# Substitutions in a nanobody against an Aerococcus bacteriocin immunity protein

The target was a bacteriocin immunity protein from Aerococcus, or possibly one domain of it. The site lay on a helical surface that mixed glutamates and other polar side chains with small nonpolar patches.

Target sequence: MDLKQSFTESLEHLVESLEANHPEARTTRFVRESLAEVKEAEGVALTGQIQQFLEKAPIVKSSEKLDFSVEEKELWRKVLDHKQLGNNLWGLSL

Starting binder, a 114-residue nanobody (VHH): QVQLVESGGGLVQAEGSLRLSCLVSGDTFSKASLGWYRQAPGKQREFVARIFKSGETIYADSVRGRFTISKDNSKKTLYLQMGSLQPEDTAVYYCRLIYSGSYWGQGTQVTVSS

The two are predicted to dock like this:
Amino acid sequence: MDLKQSFTESLEHLVESLEANHPEARTTRFVRESLAEVKEAEGVALTGQIQQFLEKAPIVKSSEKLDFSVEEKELWRKVLDHKQLGNNLWGLSL
Amino acid sequence: QVQLVESGGGLVQAEGSLRLSCLVSGDTFSKASLGWYRQAPGKQREFVARIFKSGETIYADSVRGRFTISKDNSKKTLYLQMGSLQPEDTAVYYCRLIYSGSYWGQGTQVTVSS
């Protein structure tokens, strides 16, 4: 599974849970909109969207003080794990 | 429209095993993600396990390694295999279907005696 597919799938799982549990939250809207942008992006634009999301998402979440369930924390962690994968990939090949 | 019916609960001794089933009506089973949640007396409903449309799974830390979530799309049935059961696992277990919204079953009681 390539990076775009892996990141998109993890975001889809997170959006699905956030929509079900926090449909009106700013964090939910931010993640939903970010998913749409990532799906349409390729190449350098994709890398930029992923990096921007990983930098902004924790700020949006903490500013809203949204109380995540255990389920949402696991999904959030899976998305953020891509920061480590991206760092390794970008440092090696491009 | 969408109905979820849990079964397989009961009384079991500590360290025992149970398998819960959740039969889902309607056309959304294969398109949805599904999960198990539980509620002990006097506590809030808590997450146990989720299986996504893709087949990927997540678990609460308290059940990881002991419980296994799975599904059979042809039978429209969600399963929870529970092993190494402890008294703290005593709860009403609910299945949940998530597709555009959220649907819940009525629950099945699991009681683990010491």
């Amino acid at each position: 599974m390539d990076l775009k597919q892996s990141f998109t799938e993890s975001l889809e799982h997170l959006v699905e849970s956030l929509e079900a549990n926090h449909p009106e939250a700013r964090t939910t809207r931010f993640v939903r909109e970010s998913l749409a942008e990532v799906k349409e992006a390729e190449g350098v634009a994709l890398t930029g969207q992923i990096q921007q999301f990983l930098e902004k998402a924790p700020i949006v979440k903490s500013s809203e003080k949204l109380d995540f369930s255990v389920e949402e924390k696991e999904l959030w962690r899976k998305v953020l794990d891509h920061k480590q994968l991206g760092n390794n990939l970008w440092g090696l090949s491009l | 429209q969408v109905q979820l019916v849990e079964s397989g609960g009961g009384l079991v001794q500590a360290e025992g095993s149970l398998r819960l089933s959740c039969l889902v009506s309607g056309d959304t089973f294969s398109k949805a993600s599904l999960g198990w949640y539980r509620q002990a007396p006097g506590k809030q409903r808590e997450f146990v396990a989720r299986i996504f449309k893709s087949g990927e799974t997540i678990y609460a830390d308290s059940v990881r390694g002991r419980f296994t979530i799975s599904k059979d799309n042809s039978k429209k049935t969600l399963y929870l295999q529970m092993g190494s059961l402890q008294p703290e696992d005593t709860a009403v277990y609910y299945c949940r279907l998530i597709y555009s919204g959220s649907y819940w079953g009525q629950g099945t009681q699991v009681t683990v005696s010491s």

Residues were numbered sequentially along each chain, without an antibody numbering scheme. All structures and binding effects here were computed, and none was measured in an experiment.

In the starting model, binder R50 in CDR2 formed salt bridges with target E16 and E71 and a hydrogen bond to S17. Target E16 also took a hydrogen bond from S33 in CDR1, while target E71 met the framework residues Y37 and F47. Elsewhere in CDR2, F52 rested against target H13 and L75, E56 paired with target K78, and I58 lay on target L75 and K78. From CDR3, R96 reached target N21, and I98 covered target E16 and A20.

Each candidate was built from the best design so far, the incumbent, and compared with it.

## Candidate 1: S33->P

After S33->P, the binder was predicted to bind far more loosely. The CDR1 serine had hydrogen-bonded to target E16, whereas the proline variant could not be placed reliably on the target. Proline has no hydroxyl to offer a carboxylate and also constrains the backbone, either of which could have mattered. S33 was kept.

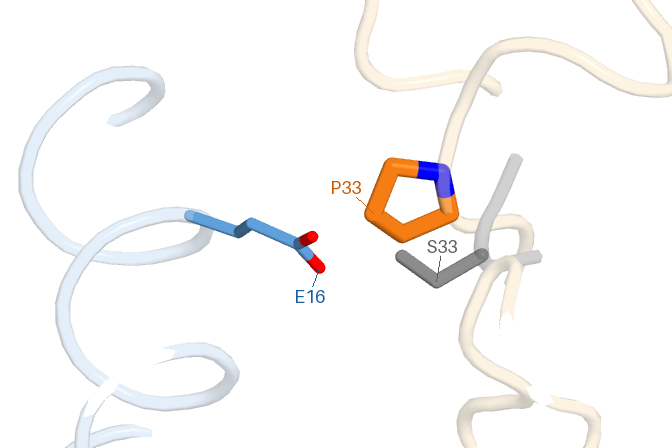
Close-up of S33->P beside target E16, with the old side chain in gray, the new one in orange and the target in blue. Each close-up shows one of several predicted models, with close polar atoms joined by dashes; only those that persist from model to model count as bonds in the text.

## Candidate 2: T57->P

Next to the incumbent, the T57->P variant bound worse in the prediction. T57 in CDR2 had made no lasting target contact, and the variant's binding geometry was uncertain, so contacts did not explain the loss. Proline may have distorted the backbone carrying its neighbours E56 and I58, which did touch the target. The substitution was dropped.

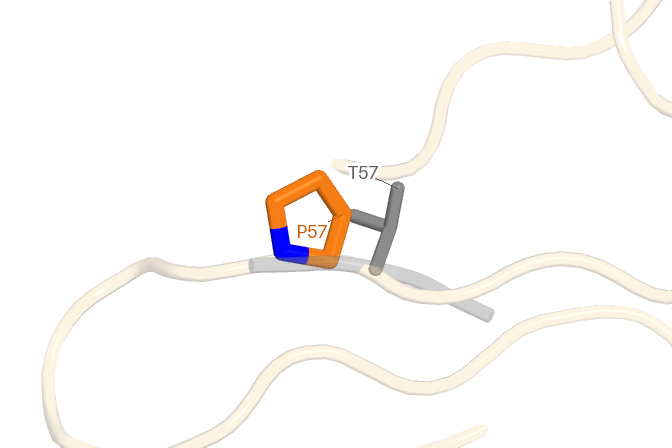
Close-up of T57->P, with no target residue near enough to be drawn.

## Candidate 3: R96->Y

For R96->Y, the computed verdict was an impaired binder. R96 in CDR3 had hydrogen-bonded to target N21, and no dependable complex emerged with tyrosine. A rigid aromatic ring was plausibly a poor stand-in for the long, flexible donor that reached this amide. R96 stayed.

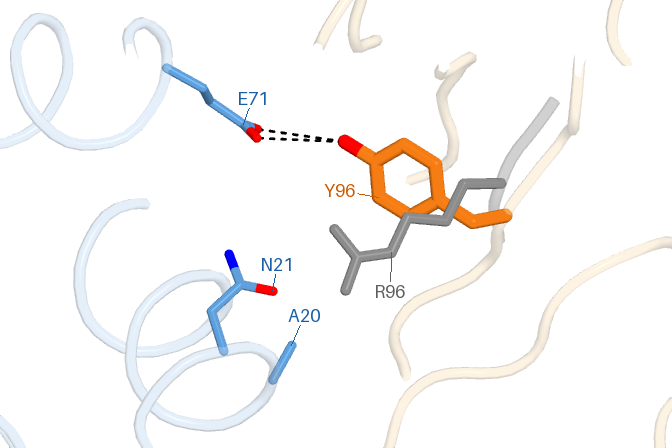
Close-up of R96->Y with target A20, N21 and E71.

## Candidate 4: Y59->K

When Y59->K was introduced, predicted binding was left essentially unchanged. Neither side chain engaged the target steadily from this CDR2 position, which probably explained why exchanging a ring for a positive charge mattered so little. The incumbent retained Y59.

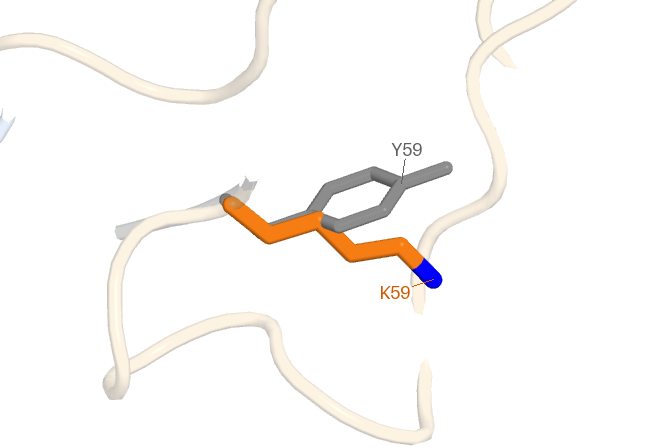
Close-up of Y59->K, where no target residue lay close enough to show.

## Candidate 5: F52->P

F52->P was predicted to make the nanobody a far looser binder. The CDR2 phenyl ring had packed against target H13 and L75, and the proline variant had no well-defined binding mode. Proline offers much less surface for covering such a patch and may also have bent the loop. It was not carried forward.

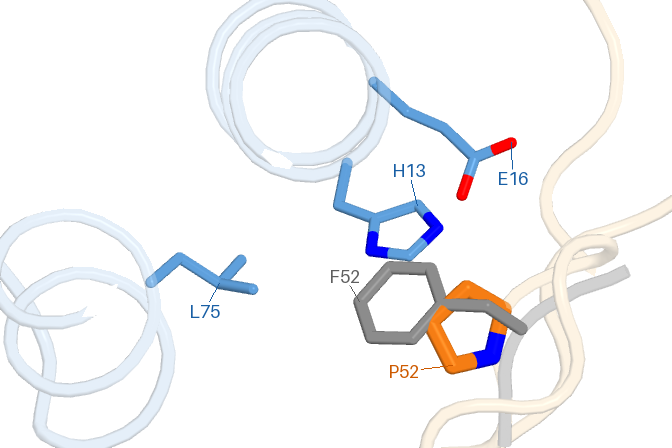
Close-up of F52->P laid onto the earlier design's pose, with target H13, E16 and L75.

## Candidate 6: F52->R

With F52->R, engagement with the target was expected to be severely impaired. The ring that had lain on target H13 and L75 was gone, and the model gave no trustworthy placement. Arginine might seem suited to a glutamate-rich site, but the result suggested that this spot needed aromatic packing more than positive charge. F52 remained.

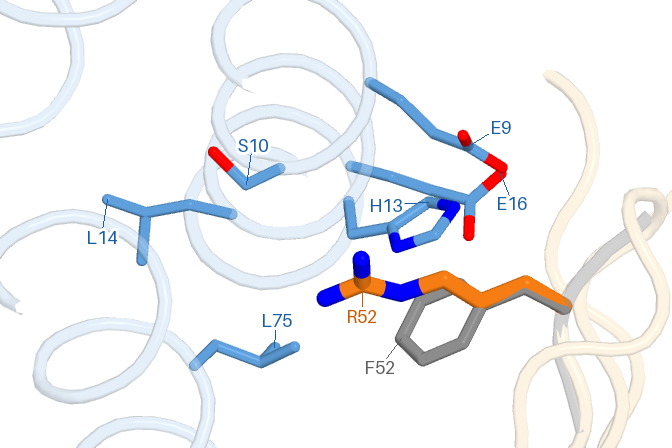
Close-up of F52->R overlaid on the earlier design's pose, with target residues including E9, H13, E16 and L75.

## Candidate 7: I58->M

After I58->M, the binder was predicted to bind more tightly. I58 in CDR2 had rested on target L75 and K78, whereas M58 lay along target E71, E74 and L75. Binder Y37 also gained packing against target E71, while binder R50 lost its packing there but kept the salt bridge.

Methionine is longer than isoleucine and unbranched, which may have let it follow a surface made of leucine and the carbon stems of charged residues. This candidate became the incumbent.

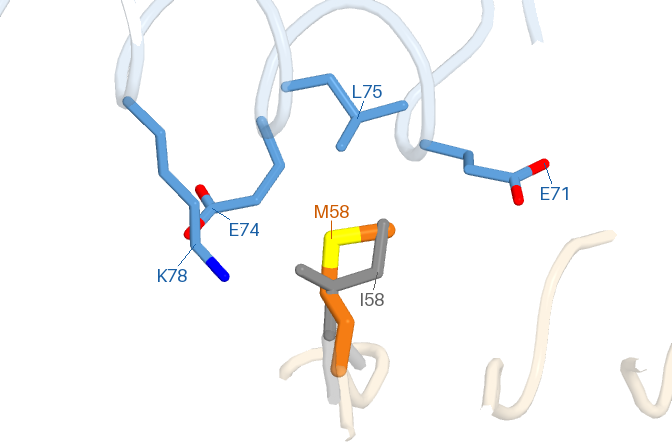
Close-up of I58->M with target E71, E74, L75 and K78.

## Candidate 8: S33->V

Compared with the new incumbent, the S33->V variant was modelled as binding far worse. Valine could not supply the side-chain hydrogen bond to target E16, and no convincing bound arrangement was found. Its branched, nonpolar side chain was probably a poor neighbour for the carboxylate. It was set aside.

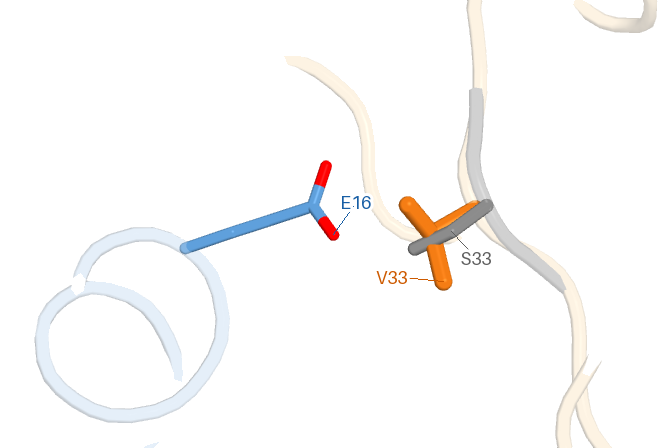
Close-up of S33->V laid onto the earlier design's pose, beside target E16.

## Candidate 9: E56->Q

The predicted verdict on E56->Q was an equivalent binder. This CDR2 position gave up its salt bridge with target K78 and instead hydrogen-bonded to target E9. A neutral amide can donate to a glutamate that a carboxylate would repel, and the gain and loss seemed roughly to cancel. The incumbent was unchanged.

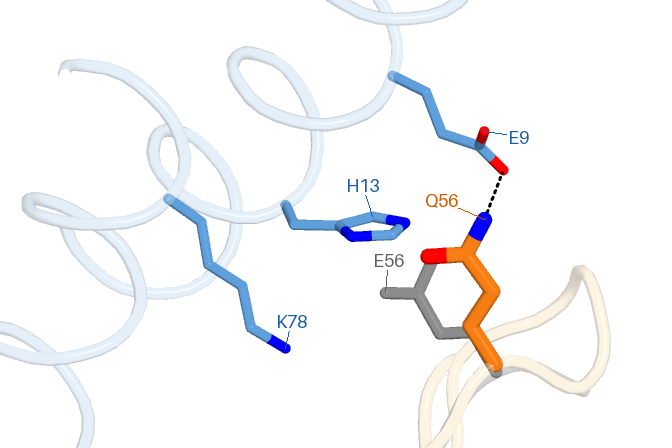
Close-up of E56->Q with target E9, H13 and K78.

## Candidate 10: F52->W and E56->Q

When F52->W and E56->Q were introduced together, predicted binding improved. In the incumbent, F52 had packed only against target H13. W52 covered both H13 and L75 and added a hydrogen bond to target E16. Q56 exchanged the salt bridge with target K78 for a hydrogen bond to E9 and packing on H13. Binder M58 meanwhile gained contact with target K78 and lost it with E71.

Since E56->Q alone had been neutral, tryptophan was the likelier source of the gain, its indole offering a broader face and an NH donor. It was not tried alone, however, so it may have depended on Q56. Both substitutions joined M58 in the incumbent.

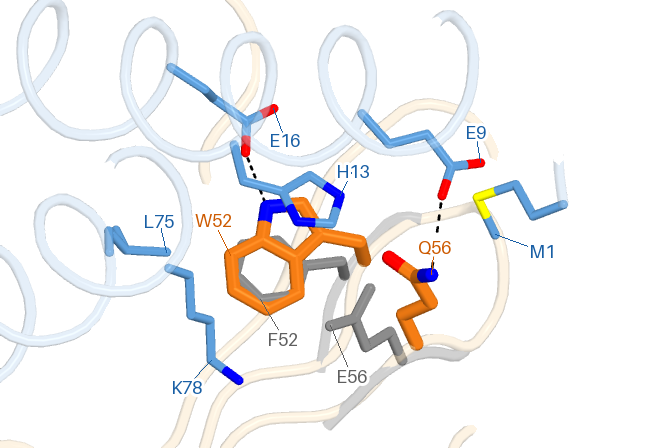
Close-up of F52->W and E56->Q, with target residues including E9, H13, E16, L75 and K78.

## Candidate 11: S33->N

S33->N made the nanobody a much looser binder in the prediction. With serine's bond to target E16 removed, the variant could not be positioned with confidence. Asparagine can donate hydrogen bonds too, so polarity alone appeared insufficient, and its larger amide may not have fitted. Serine was retained.

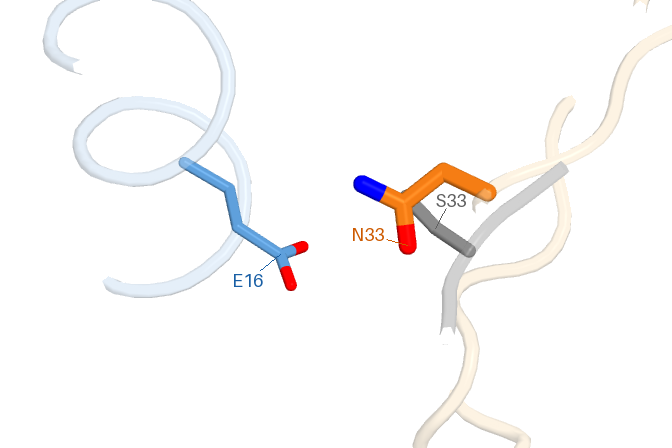
Close-up of S33->N beside target E16.

## Candidate 12: S33->V

When the incumbent carrying W52 and Q56 took on S33->V, its engagement was expected to be greatly impaired. As before, the hydroxyl that met target E16 was lost and the complex was poorly defined. The added bond from binder W52 to that glutamate apparently had not made serine dispensable, and valine was dropped.

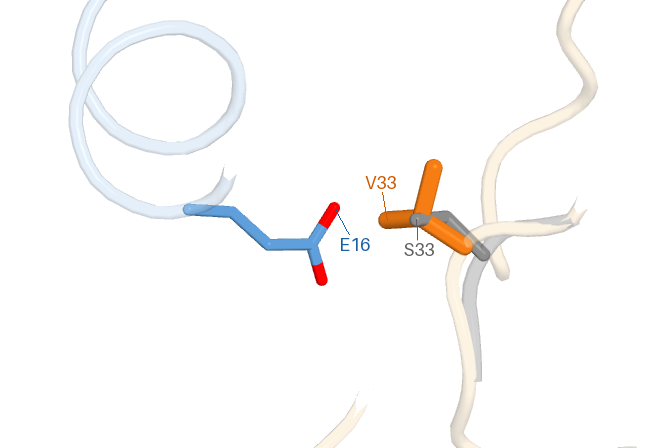
Close-up of S33->V superimposed on the earlier design's pose, with target E16.

## Candidate 13: I98->F

After I98->F, the model predicted tighter binding. F98 in CDR3 lay against target E16 and A20, just as I98 had, while binder Q56 lost its packing on target H13. No new partner accounted for the gain. The broad, flat ring may simply have covered the alanine methyl and the glutamate stem more fully. F98 was carried forward.

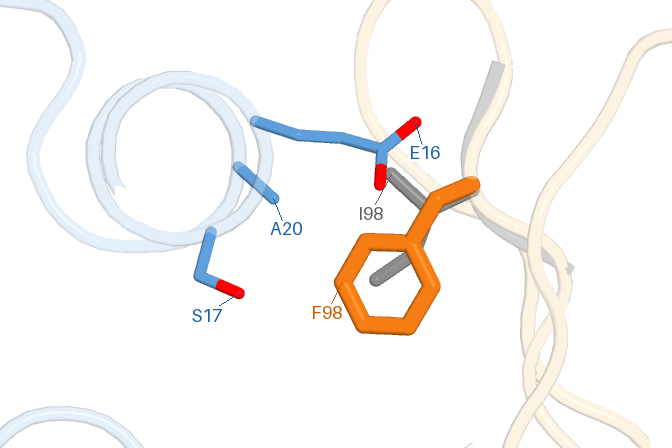
Close-up of I98->F with target E16, S17 and A20.

## Candidate 14: S33->Y

Next to the incumbent, the S33->Y variant was predicted to bind far worse. Serine's hydrogen bond to target E16 had no clear replacement, as the variant lacked a reliable placement. Tyrosine carries its hydroxyl at the far end of a bulky ring, probably too far out to do the same job. The incumbent stood.

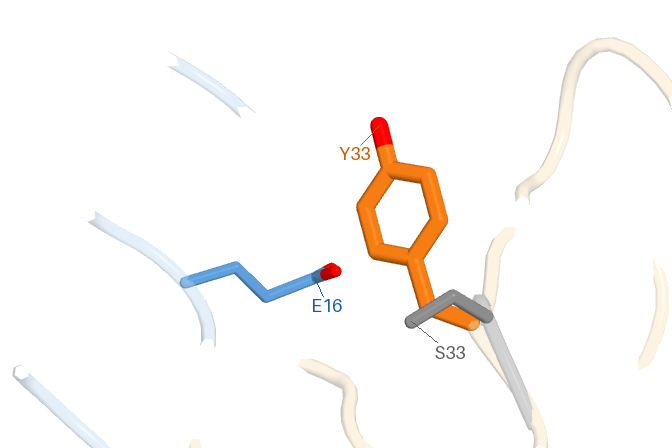
Close-up of S33->Y laid onto the earlier design's pose, beside target E16.

## Candidate 15: W52->Y and Q56->N

For W52->Y with Q56->N, the computed verdict was a greatly impaired binder. Y52 still packed against target H13 but lost tryptophan's contact with L75 and its hydrogen bond to E16. Q56 had by then only grazed target E9 and H13, and N56 just brushed E9. Binder M58 also lost contact with target K78.

The contact losses were more substantial at position 52, but neither substitution was tried separately, so the cause could not be assigned. Neither was kept.

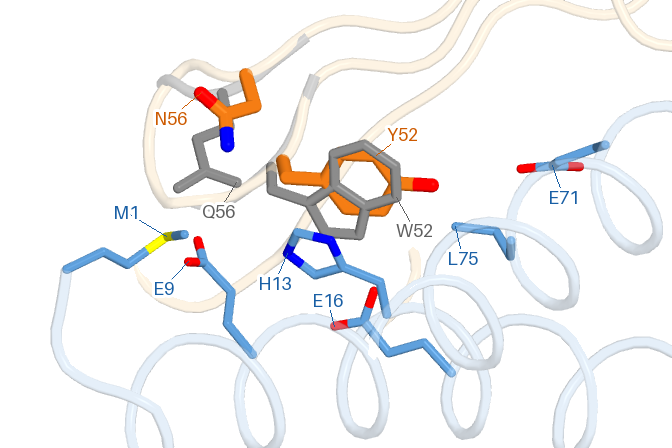
Close-up of W52->Y and Q56->N, with target residues including E9, H13, E16, E71 and L75.

## Candidate 16: S33->E

When S33->E was introduced, predicted binding was sharply weakened. The hydroxyl donor to target E16 became a longer, negatively charged side chain, and the model settled on no credible complex. Repulsion between the carboxylates may have added to the cost of extra bulk. The substitution was discarded.

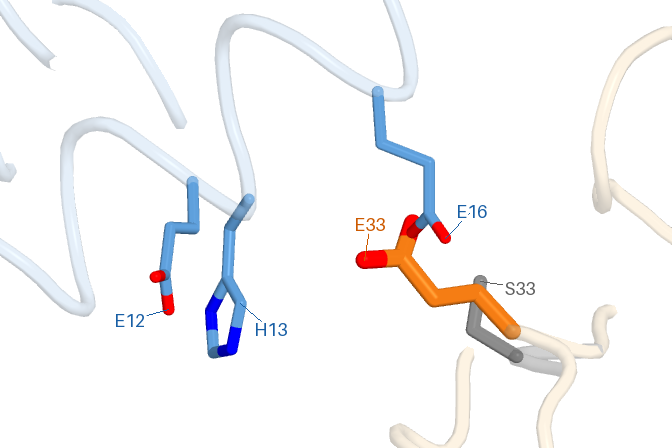
Close-up of S33->E overlaid on the earlier design's pose, with target E12, H13 and E16.

## Candidate 17: S33->H

S33->H was predicted to give a far looser binder than the incumbent. Yet H33 kept a hydrogen bond to target E16 and packed against it, and binder R50 gained packing on target E71. These contacts did not explain the loss. Together with the other replacements of S33, all larger than serine, the result suggested that size mattered even when the hydrogen bond survived. S33 was kept.

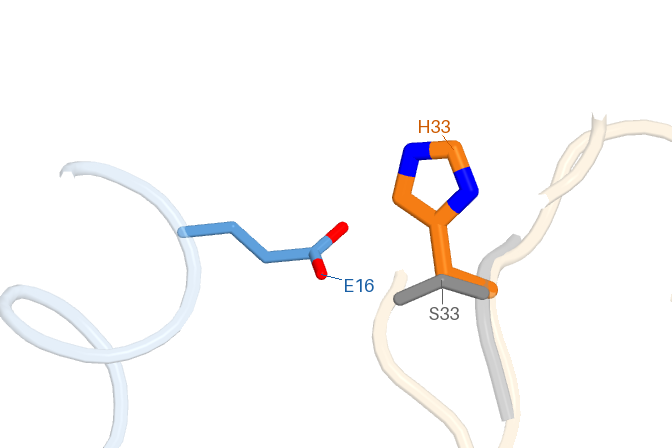
Close-up of S33->H beside target E16.

## The final design

The best design was candidate 13, which carried F52->W, E56->Q, I58->M and I98->F. It was predicted to bind far better than the starting nanobody, and its interface was modelled with confidence.

Final sequence: QVQLVESGGGLVQAEGSLRLSCLVSGDTFSKASLGWYRQAPGKQREFVARIWKSGQTMYADSVRGRFTISKDNSKKTLYLQMGSLQPEDTAVYYCRLFYSGSYWGQGTQVTVSS

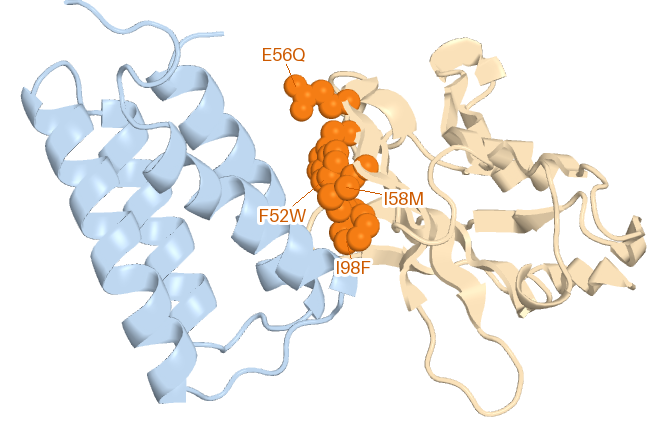
The whole final complex, with the target in pale blue, the binder in pale orange and the side chains that differ from the start as orange spheres.

## What this target wanted from a binder

The predictions favored a conserved polar core around target E16 and E71. Binder R50 bridged those glutamates and bonded to target S17, while binder Y37 and F47 supported the contact with E71, although none of these residues was varied. At binder position 33, a small serine donating to target E16 was strongly preferred to every alternative tried. At position 96, arginine reaching target N21 was preferred to tyrosine.

Around that core, the predictions favored fuller packing: flexible methionine at 58 against target E74, L75 and K78, and phenylalanine at 98 over target E16 and A20. At 52 they favored tryptophan, introduced alongside Q56, which covered target H13 and L75 while bonding to E16. Position 56 accepted glutamate or glutamine, and position 59 tolerated lysine.

The changes to avoid, as modelled, were anything larger than serine at 33, proline at 52 or 57, arginine at 52, tyrosine at 96, and the pairing of Y52 with N56.